Design review of a minibinder against UPF0102 protein A2V86_12675

Target, the bacterial UPF0102 protein A2V86_12675: MALRFLKKRGYHLIEKNYVCKLGEMDIIAREKDTLAFIEVKTRTSTFFGPPQLAVTSSKQRQLSKVALYYLKEKRLEDVKARFDVVAILLGQEGEEVELIRDAFDLNWP

Starting binder, 84 residues: MKPEVLTFREQVKRAFGANPDEWISRLRREVKEVMEEARRRGELDEEMIARLEVLLELVDILADEDYDEEVEELQEEIEELLRR

Folding the sequences together gives this model.
């Protein structure tokens, strides 16, 4: 679902469910000249806050470490990069999908 | 207001700042935390090794082209730990 949504918006999948010793990254994809590290959040309740409030500082730090590890392994540190969020709200008769480009900055305490 | 996306190298430099005394001190503290945890566990496991590898990459990025003695000491310290 998220992958189909992203493809329609010009993203090209690189990794799905990337795992390293420091954690996981749901999706790594390229949009034009930018490498997007993508967190997918699924909700089934009456969540009303902006999607970026669902990614805590602790999670941002974890994802930042995973992204840096990935970039080290692939030698891609000179490529444009950002963190995106795909928020999926599961309802009775459908899913609402929202893409937040550049949802948070690199977070390292 | 974010007119354009930065490279990850640029993002690291922005996040850690330009003051070598500060980022060196922060990274030394993180190395010490890894080693204290390793001591408590009695081993340096693969997660801890990955943390050290990331820290070494951060040093390389933040030092840019201007190395000094403190940077070289930090790099050698991390590299020696990774050789174990």
């Amino acid at each position: 679902m998220a992958l189909r949504f992203l493809k329609k918006r010009g993203y090209h999948l690189i990794e799905k469910n990337y795992v390293c010793k420091l954690g996981e990254m749901d999706i790594i994809a390229r949009e034009k000249d930018t490498l997007a590290f993508i967190e997918v959040k699924t909700r089934t309740s009456t969540f009303f806050g902006p999607p970026q409030l669902a990614v805590t500082s602790s999670k941002q730090r974890q994802l930042s470490k995973v992204a840096l590890y990935y970039l080290k392994e692939k030698r891609l540190e000179d490529v444009k990069a950002r963190f995106d969020v795909v928020a999926i709200l599961l309802g009775q008769e459908g899913e609402e999908v929202e893409l937040i480009r550049d949802a948070f900055d690199l977070n390292w305490p | 207001m974010k007119p354009e996306v930065l490279t990850f190298r640029e993002q690291v430099k922005r996040a850690f700042g330009a003051n070598p005394d500060e980022w060196i001190s922060r990274l030394r503290r993180e190395v010490k935390e890894v080693m204290e945890e390793a001591r408590r566990r009695g081993e340096l496991d693969e997660e801890m090794i990955a943390r050290l590898e990331v820290l070494l990459e951060l040093v390389d990025i933040l030092a840019d082209e201007d190395y000094d003695e403190e940077v070289e000491e930090l790099q050698e310290e991390i590299e020696e730990l990774l050789r174990r």

The site included the target's helical residues Leu68, Tyr69, Leu71 and Lys72, the stretch from Glu77 to Arg82, and loop residues Lys21, Leu22, Leu106, Trp108 and Pro109. The binder's opening loop and first helix lay along the Glu77 to Arg82 stretch, with its Phe8 among nonpolar side chains. Its second helix reached Trp108 and Pro109, and its third ran from Lys21 across the helical face. All structures and outcomes here were computed, and none was tested by experiment.

The mutant p.Glu47Arg + p.Ala50Ile weakened the modelled interaction relative to the starting design. Both new side chains rested against target Lys21, and Ile50 kept alanine's contacts with Leu22 and Tyr69. Elsewhere, binder Arg26 lost its hydrogen bond to the target's Pro109 backbone and binder Glu53 stopped packing on Lys72. Extra bulk at this end may have shifted the fit.

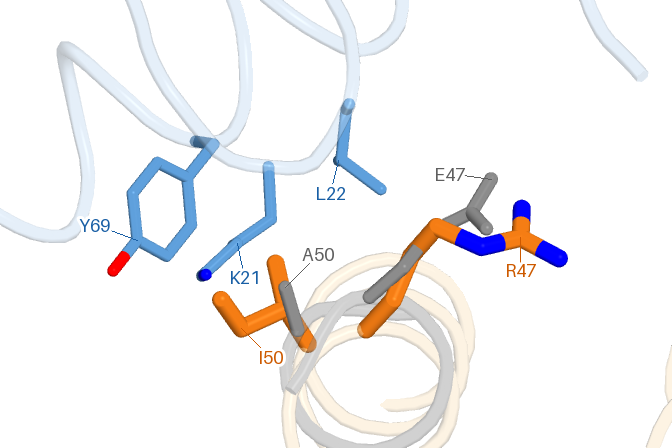
Substitutions p.Glu47Arg + p.Ala50Ile near target Lys21, Leu22 and Tyr69, with old side chains gray, new ones orange and target residues blue. Throughout, dashed lines are the polar contacts of just the one model drawn; the text goes by what most predictions agree on, which may be fewer bonds.

With p.Gln11His + p.Arg26Glu, the modelled interaction was weaker. His11 preserved glutamine's hydrogen bond to the target's Ala81 backbone and added contact with Leu106. Glu26 still touched target Pro109 but gave up arginine's hydrogen bond, as expected of a carboxylate with no hydrogen to donate. Either substitution could have been responsible.

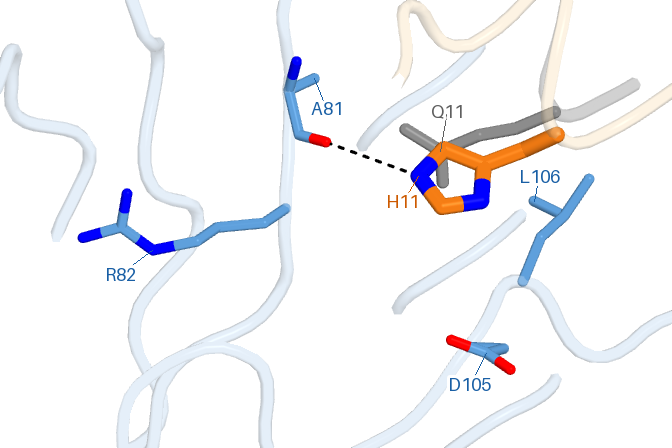
Substitution p.Gln11His beside target Ala81, Arg82, Asp105 and Leu106.

The pair p.Glu30Ser + p.Glu57Val left the modelled interaction about the same. Valine removed a negative charge from beside target Glu77 and packed against Lys72, while Ser30 only grazed the Trp108 that glutamate had leaned on. A gain and a loss may have cancelled.

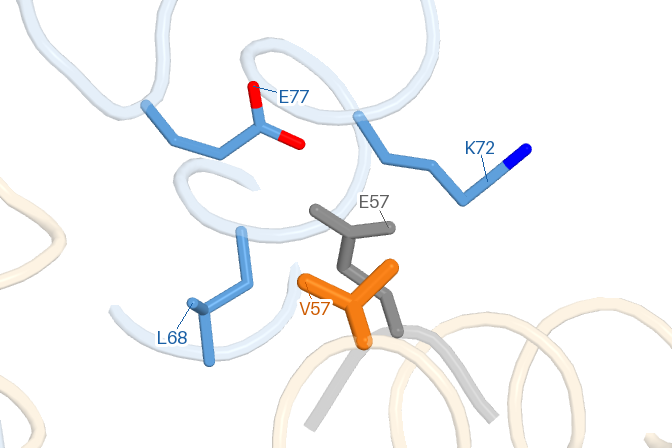
Substitution p.Glu57Val among target Leu68, Lys72 and Glu77.

The modelled interaction weakened with p.Gly17Glu + p.Glu53Arg + p.Val54Ala + p.Glu65Asp. Arg53 traded a salt bridge with target Lys72 for one with Glu73. Ala54 kept Tyr69 but no longer reached Leu68 or Trp108, probably leaving nonpolar target surface uncovered. Binder Leu6 also lost its backbone hydrogen bond with Ala81, while binder positions 17 and 65 had no steady contact before or after.

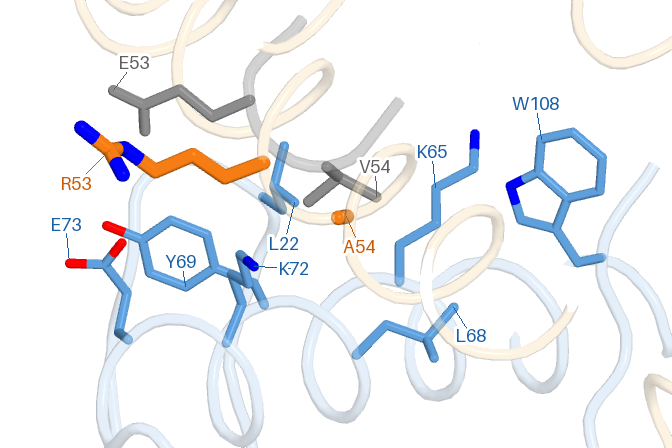
Substitutions p.Glu53Arg + p.Val54Ala facing target Leu68, Tyr69, Lys72, Glu73 and Trp108.

Little changed in the modelled interaction with p.Val12Leu + p.Glu30Tyr. Where valine had hardly reached target Leu106, Leu12 contacted Leu68, Leu106 and Trp108. Tyr30 stayed on Trp108 and added a hydrogen bond to the Pro109 backbone. Binder Val5 slipped off Ala81 and Arg82, which may have offset those additions.

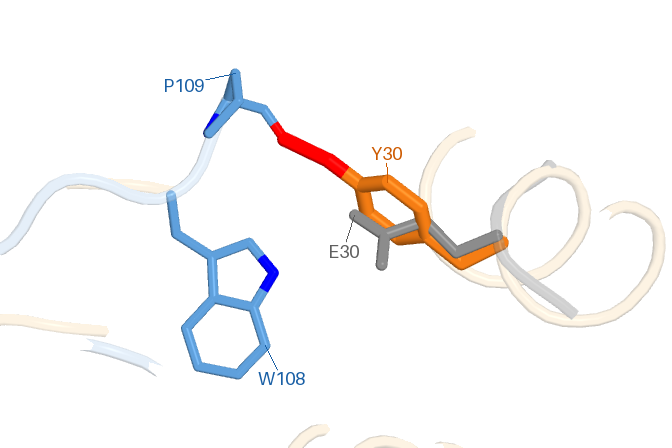
Substitution p.Glu30Tyr next to target Trp108 and Pro109.

Shortening two acidic side chains, p.Glu47Asp + p.Glu57Asp, gave a weaker modelled interaction. Position 47 remained at the fringe of target Lys21 and Leu22, and Asp57 touched Lys72 while retaining its negative charge. Binder Val5 left Ala81 and Arg82, and binder Arg51 left Leu22, but the contacts offered no clear explanation.

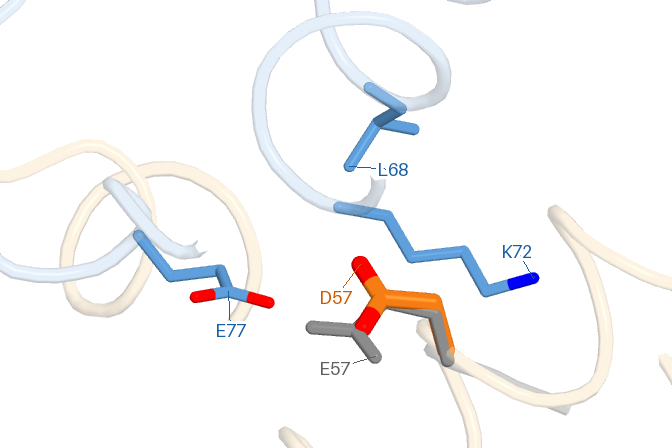
Substitution p.Glu57Asp near target Leu68, Lys72 and Glu77.

The mutant p.Phe8Lys + p.Ala50Asp made the modelled interaction far weaker, and no reliable binding arrangement emerged. Phe8 had occupied a pocket formed by target Ala67, Leu68, Leu71, Ala81, Phe83 and Leu106, and Ala50 had sat against Leu22 and Tyr69. Both substitutions put charge onto largely nonpolar surface, where the cost of shedding water was the likely problem.

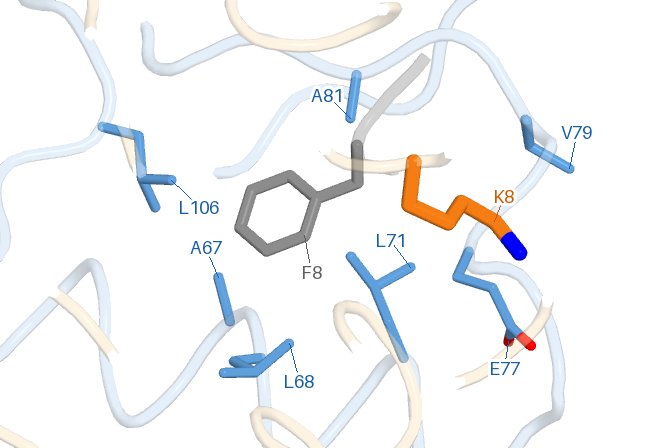
Substitution p.Phe8Lys, laid onto the earlier design's pose, among target Ala67, Leu68, Leu71, Ala81 and Leu106.

For p.Gln11Glu + p.Ile61Asn, the modelled interaction weakened sharply, leaving the binder without a dependable placement. Gln11 had hydrogen-bonded to the target's Ala81 backbone, and glutamate could not stand in as a donor. Ile61 had made no steady target contact, so a polar replacement may instead have disturbed the binder's own packing. The two effects could not be separated.

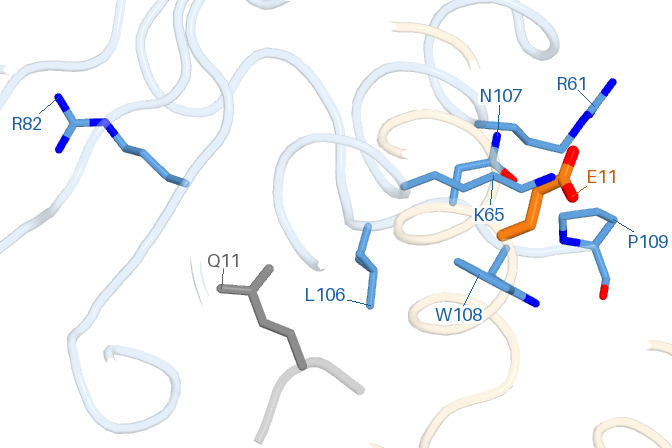
Substitution p.Gln11Glu, laid onto the earlier design's pose, with target Arg82, Leu106, Asn107 and Trp108.

A weaker modelled interaction followed p.Phe8Tyr + p.Phe16Thr + p.Arg26Tyr + p.Glu46Asp. Tyr8 hydrogen-bonded to the target's Ser64 backbone but lost Ala81 and Phe83, and Tyr26 exchanged the hydrogen bond to Pro109 for one to Trp108. The shorter Asp46 still touched target Lys21 but formed no salt bridge, one plausible cost among several. Position 16 made no steady contact in either form.

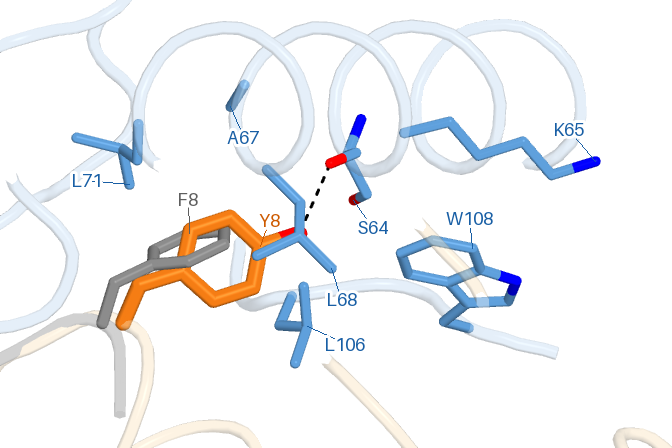
Substitution p.Phe8Tyr with target Ser64, Ala67, Leu68, Leu71 and Leu106.

The modelled interaction held roughly steady with p.Phe8Met + p.Leu58Ala. Met8 kept target Leu71, Phe83 and Leu106, lost Ala67, Leu68 and Ala81, and made a backbone hydrogen bond with Glu77. Ala58 retained Trp108 but released Leu68, which binder Glu57 now touched. The pocket apparently did not require an aromatic ring.

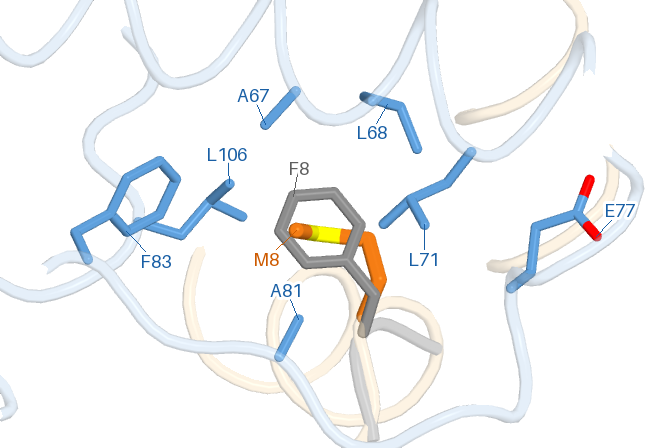
Substitution p.Phe8Met amid target Leu68, Leu71, Glu77, Phe83 and Leu106.

The mutant p.Val5Ile + p.Glu30Asp made no real difference to the modelled interaction. Ile5 kept target Arg82 but lost valine's contacts with Lys80 and Ala81, and Asp30 replaced packing on Trp108 with a hydrogen bond to it. Both positions seemed tolerant, and the starting design remained the current lead.

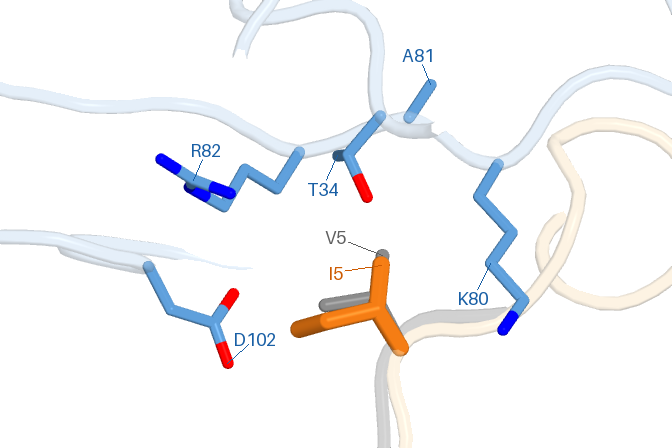
Substitution p.Val5Ile beside target Lys80, Ala81 and Arg82.

With p.Glu30Ser + p.Glu57Trp, the modelled interaction grew stronger, and this mutant became the current lead. In place of a like charge beside target Glu77, Trp57 spread across Leu68, Leu71, Lys72 and Glu77. Ser30 hydrogen-bonded to Trp108, and binder Phe8 drew away from Ala67 and Phe83. The earlier Ser30 mutant with Val57 had been neutral, which isolated tryptophan as the difference. Its broad ring probably covered surface that the smaller side chains could not.

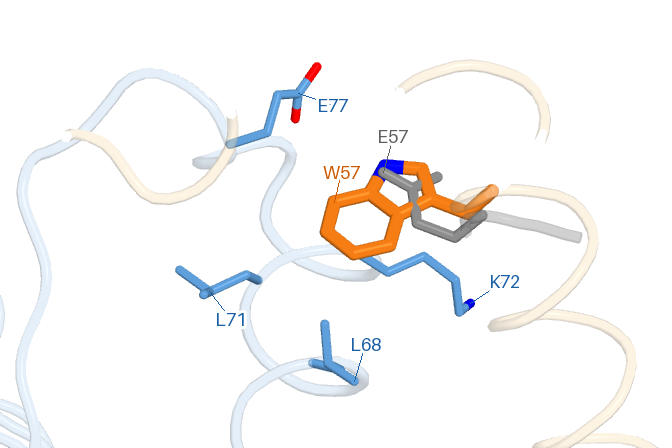
Substitution p.Glu57Trp against target Leu68, Leu71, Lys72 and Glu77.

On that background, p.Phe8Ile + p.Arg29Gly + p.Ser30Asp + p.Val54Ala weakened the modelled interaction. Ile8 kept target Leu68, Leu71 and Glu77 but lost Ala81, Leu106 and a backbone hydrogen bond to Glu77. Asp30 preserved the bond to Trp108, while Gly29 gave up a faint contact with Pro109 and may have loosened its helix. Ala54 lost Leu68 and Tyr69 and only brushed Lys72, again thinning the cover over the target's helix.

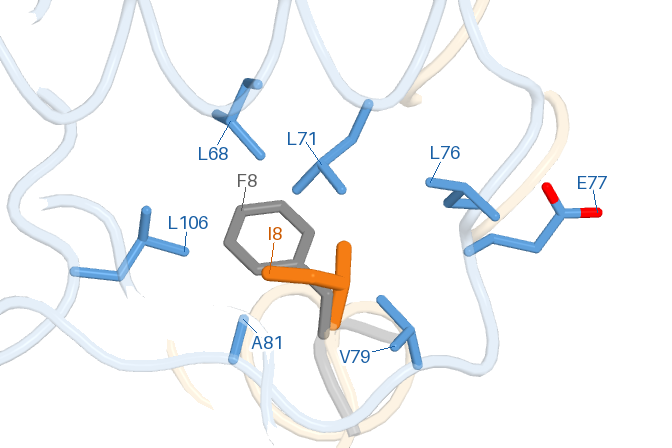
Substitution p.Phe8Ile with target Leu68, Leu71, Glu77, Ala81 and Leu106.

The modelled interaction came out weaker than the current lead's with p.Arg26Leu + p.Glu47Leu. Leu26 packed on target Trp108 instead of hydrogen-bonding to its backbone, and Leu47 touched Leu22 just as glutamate had. These modest changes did not clearly account for the result.

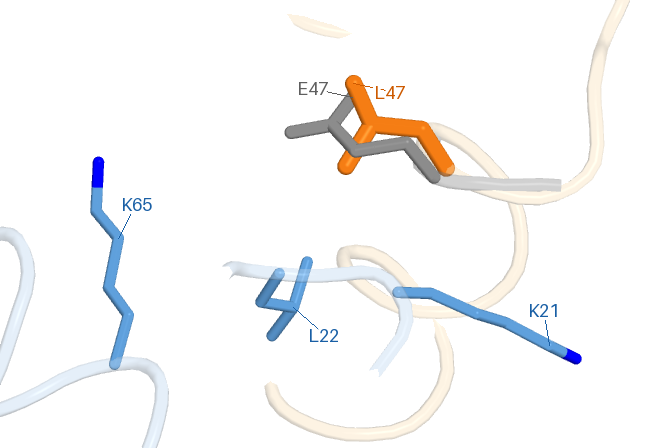
Substitution p.Glu47Leu near target Lys21, Leu22 and Lys65.

The pair p.Val5Pro + p.Phe8Ile strengthened the modelled interaction and was carried forward as the current lead. Valine had packed on target Lys80, whereas Pro5 only skimmed it and Thr34. Ile8 made the same contacts as before, including a backbone hydrogen bond with Val79, so isoleucine alone was unlikely to have caused the earlier decline. The contacts did not explain the gain, although proline may have stiffened the binder's opening loop in a useful shape.

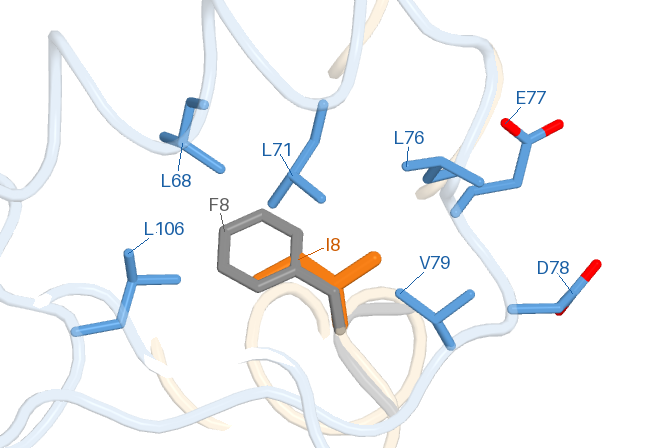
Substitution p.Phe8Ile among target Leu68, Leu71, Glu77 and Val79.

The mutant p.Met1Gln + p.Arg26Ile + p.Ser30Glu + p.Arg51Glu gave a stronger modelled interaction and became the current lead. Arg51 had rested on target Leu22, whereas Glu51 formed a salt bridge with Lys65 and packed on Trp108. Ile26 swapped hydrogen bonds to the Trp108 and Pro109 backbone for packing on Pro109, which binder Phe16 also reached. The restored Glu30 kept serine's bond to Trp108 and packed on both residues, while position 1 stayed clear of the target. The new charge pair and closer packing probably helped, but no substitution was isolated.

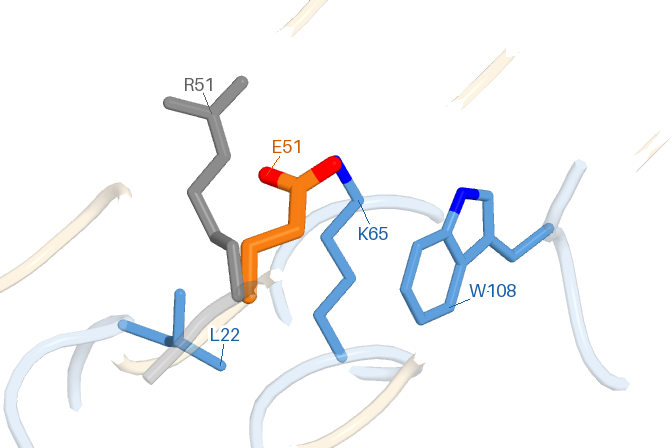
Substitution p.Arg51Glu with target Leu22, Lys65 and Trp108.

This was the best design overall, with a confidently predicted interface and a far stronger modelled interaction than the start. It carried p.Met1Gln + p.Val5Pro + p.Phe8Ile + p.Arg26Ile + p.Arg51Glu + p.Glu57Trp.

Final binder: QKPEPLTIREQVKRAFGANPDEWISILRREVKEVMEEARRRGELDEEMIAELEVLLWLVDILADEDYDEEVEELQEEIEELLRR

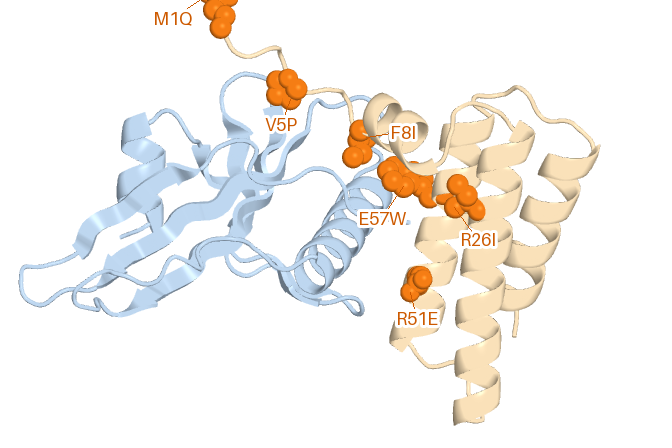
The whole final complex, with the target pale blue, the binder pale orange and side chains that differ from the start as orange spheres.

The predictions favored nonpolar cover over target Leu68, Tyr69 and Leu71, supplied by tryptophan at binder position 57, valine at 54, alanine at 50 and a hydrophobic residue at 8, best as isoleucine alongside Pro5. They also favored keeping the backbone hydrogen bonds from binder positions 6, 8 and 9 to target Ala81, Val79 and Glu77, with Gln11 as a donor to Ala81. Around this core, the best model paired binder Glu4, Glu46, Glu51 and Glu53 with target Lys80, Lys21, Lys65 and Lys72, and binder Arg9 with Asp78. Binder Phe16, Ile26 and Glu30 enclosed the target's Trp108 and Pro109 region, though position 30 accepted varied side chains.

The predictions argued most strongly against charge at binder positions 8 and 50, and against Glu11 combined with Asn61. Every mutant that shrank Val54 or replaced Glu47 also had a weaker modelled interaction. Each of these warnings came from combined substitutions, so none established the cost of a single residue.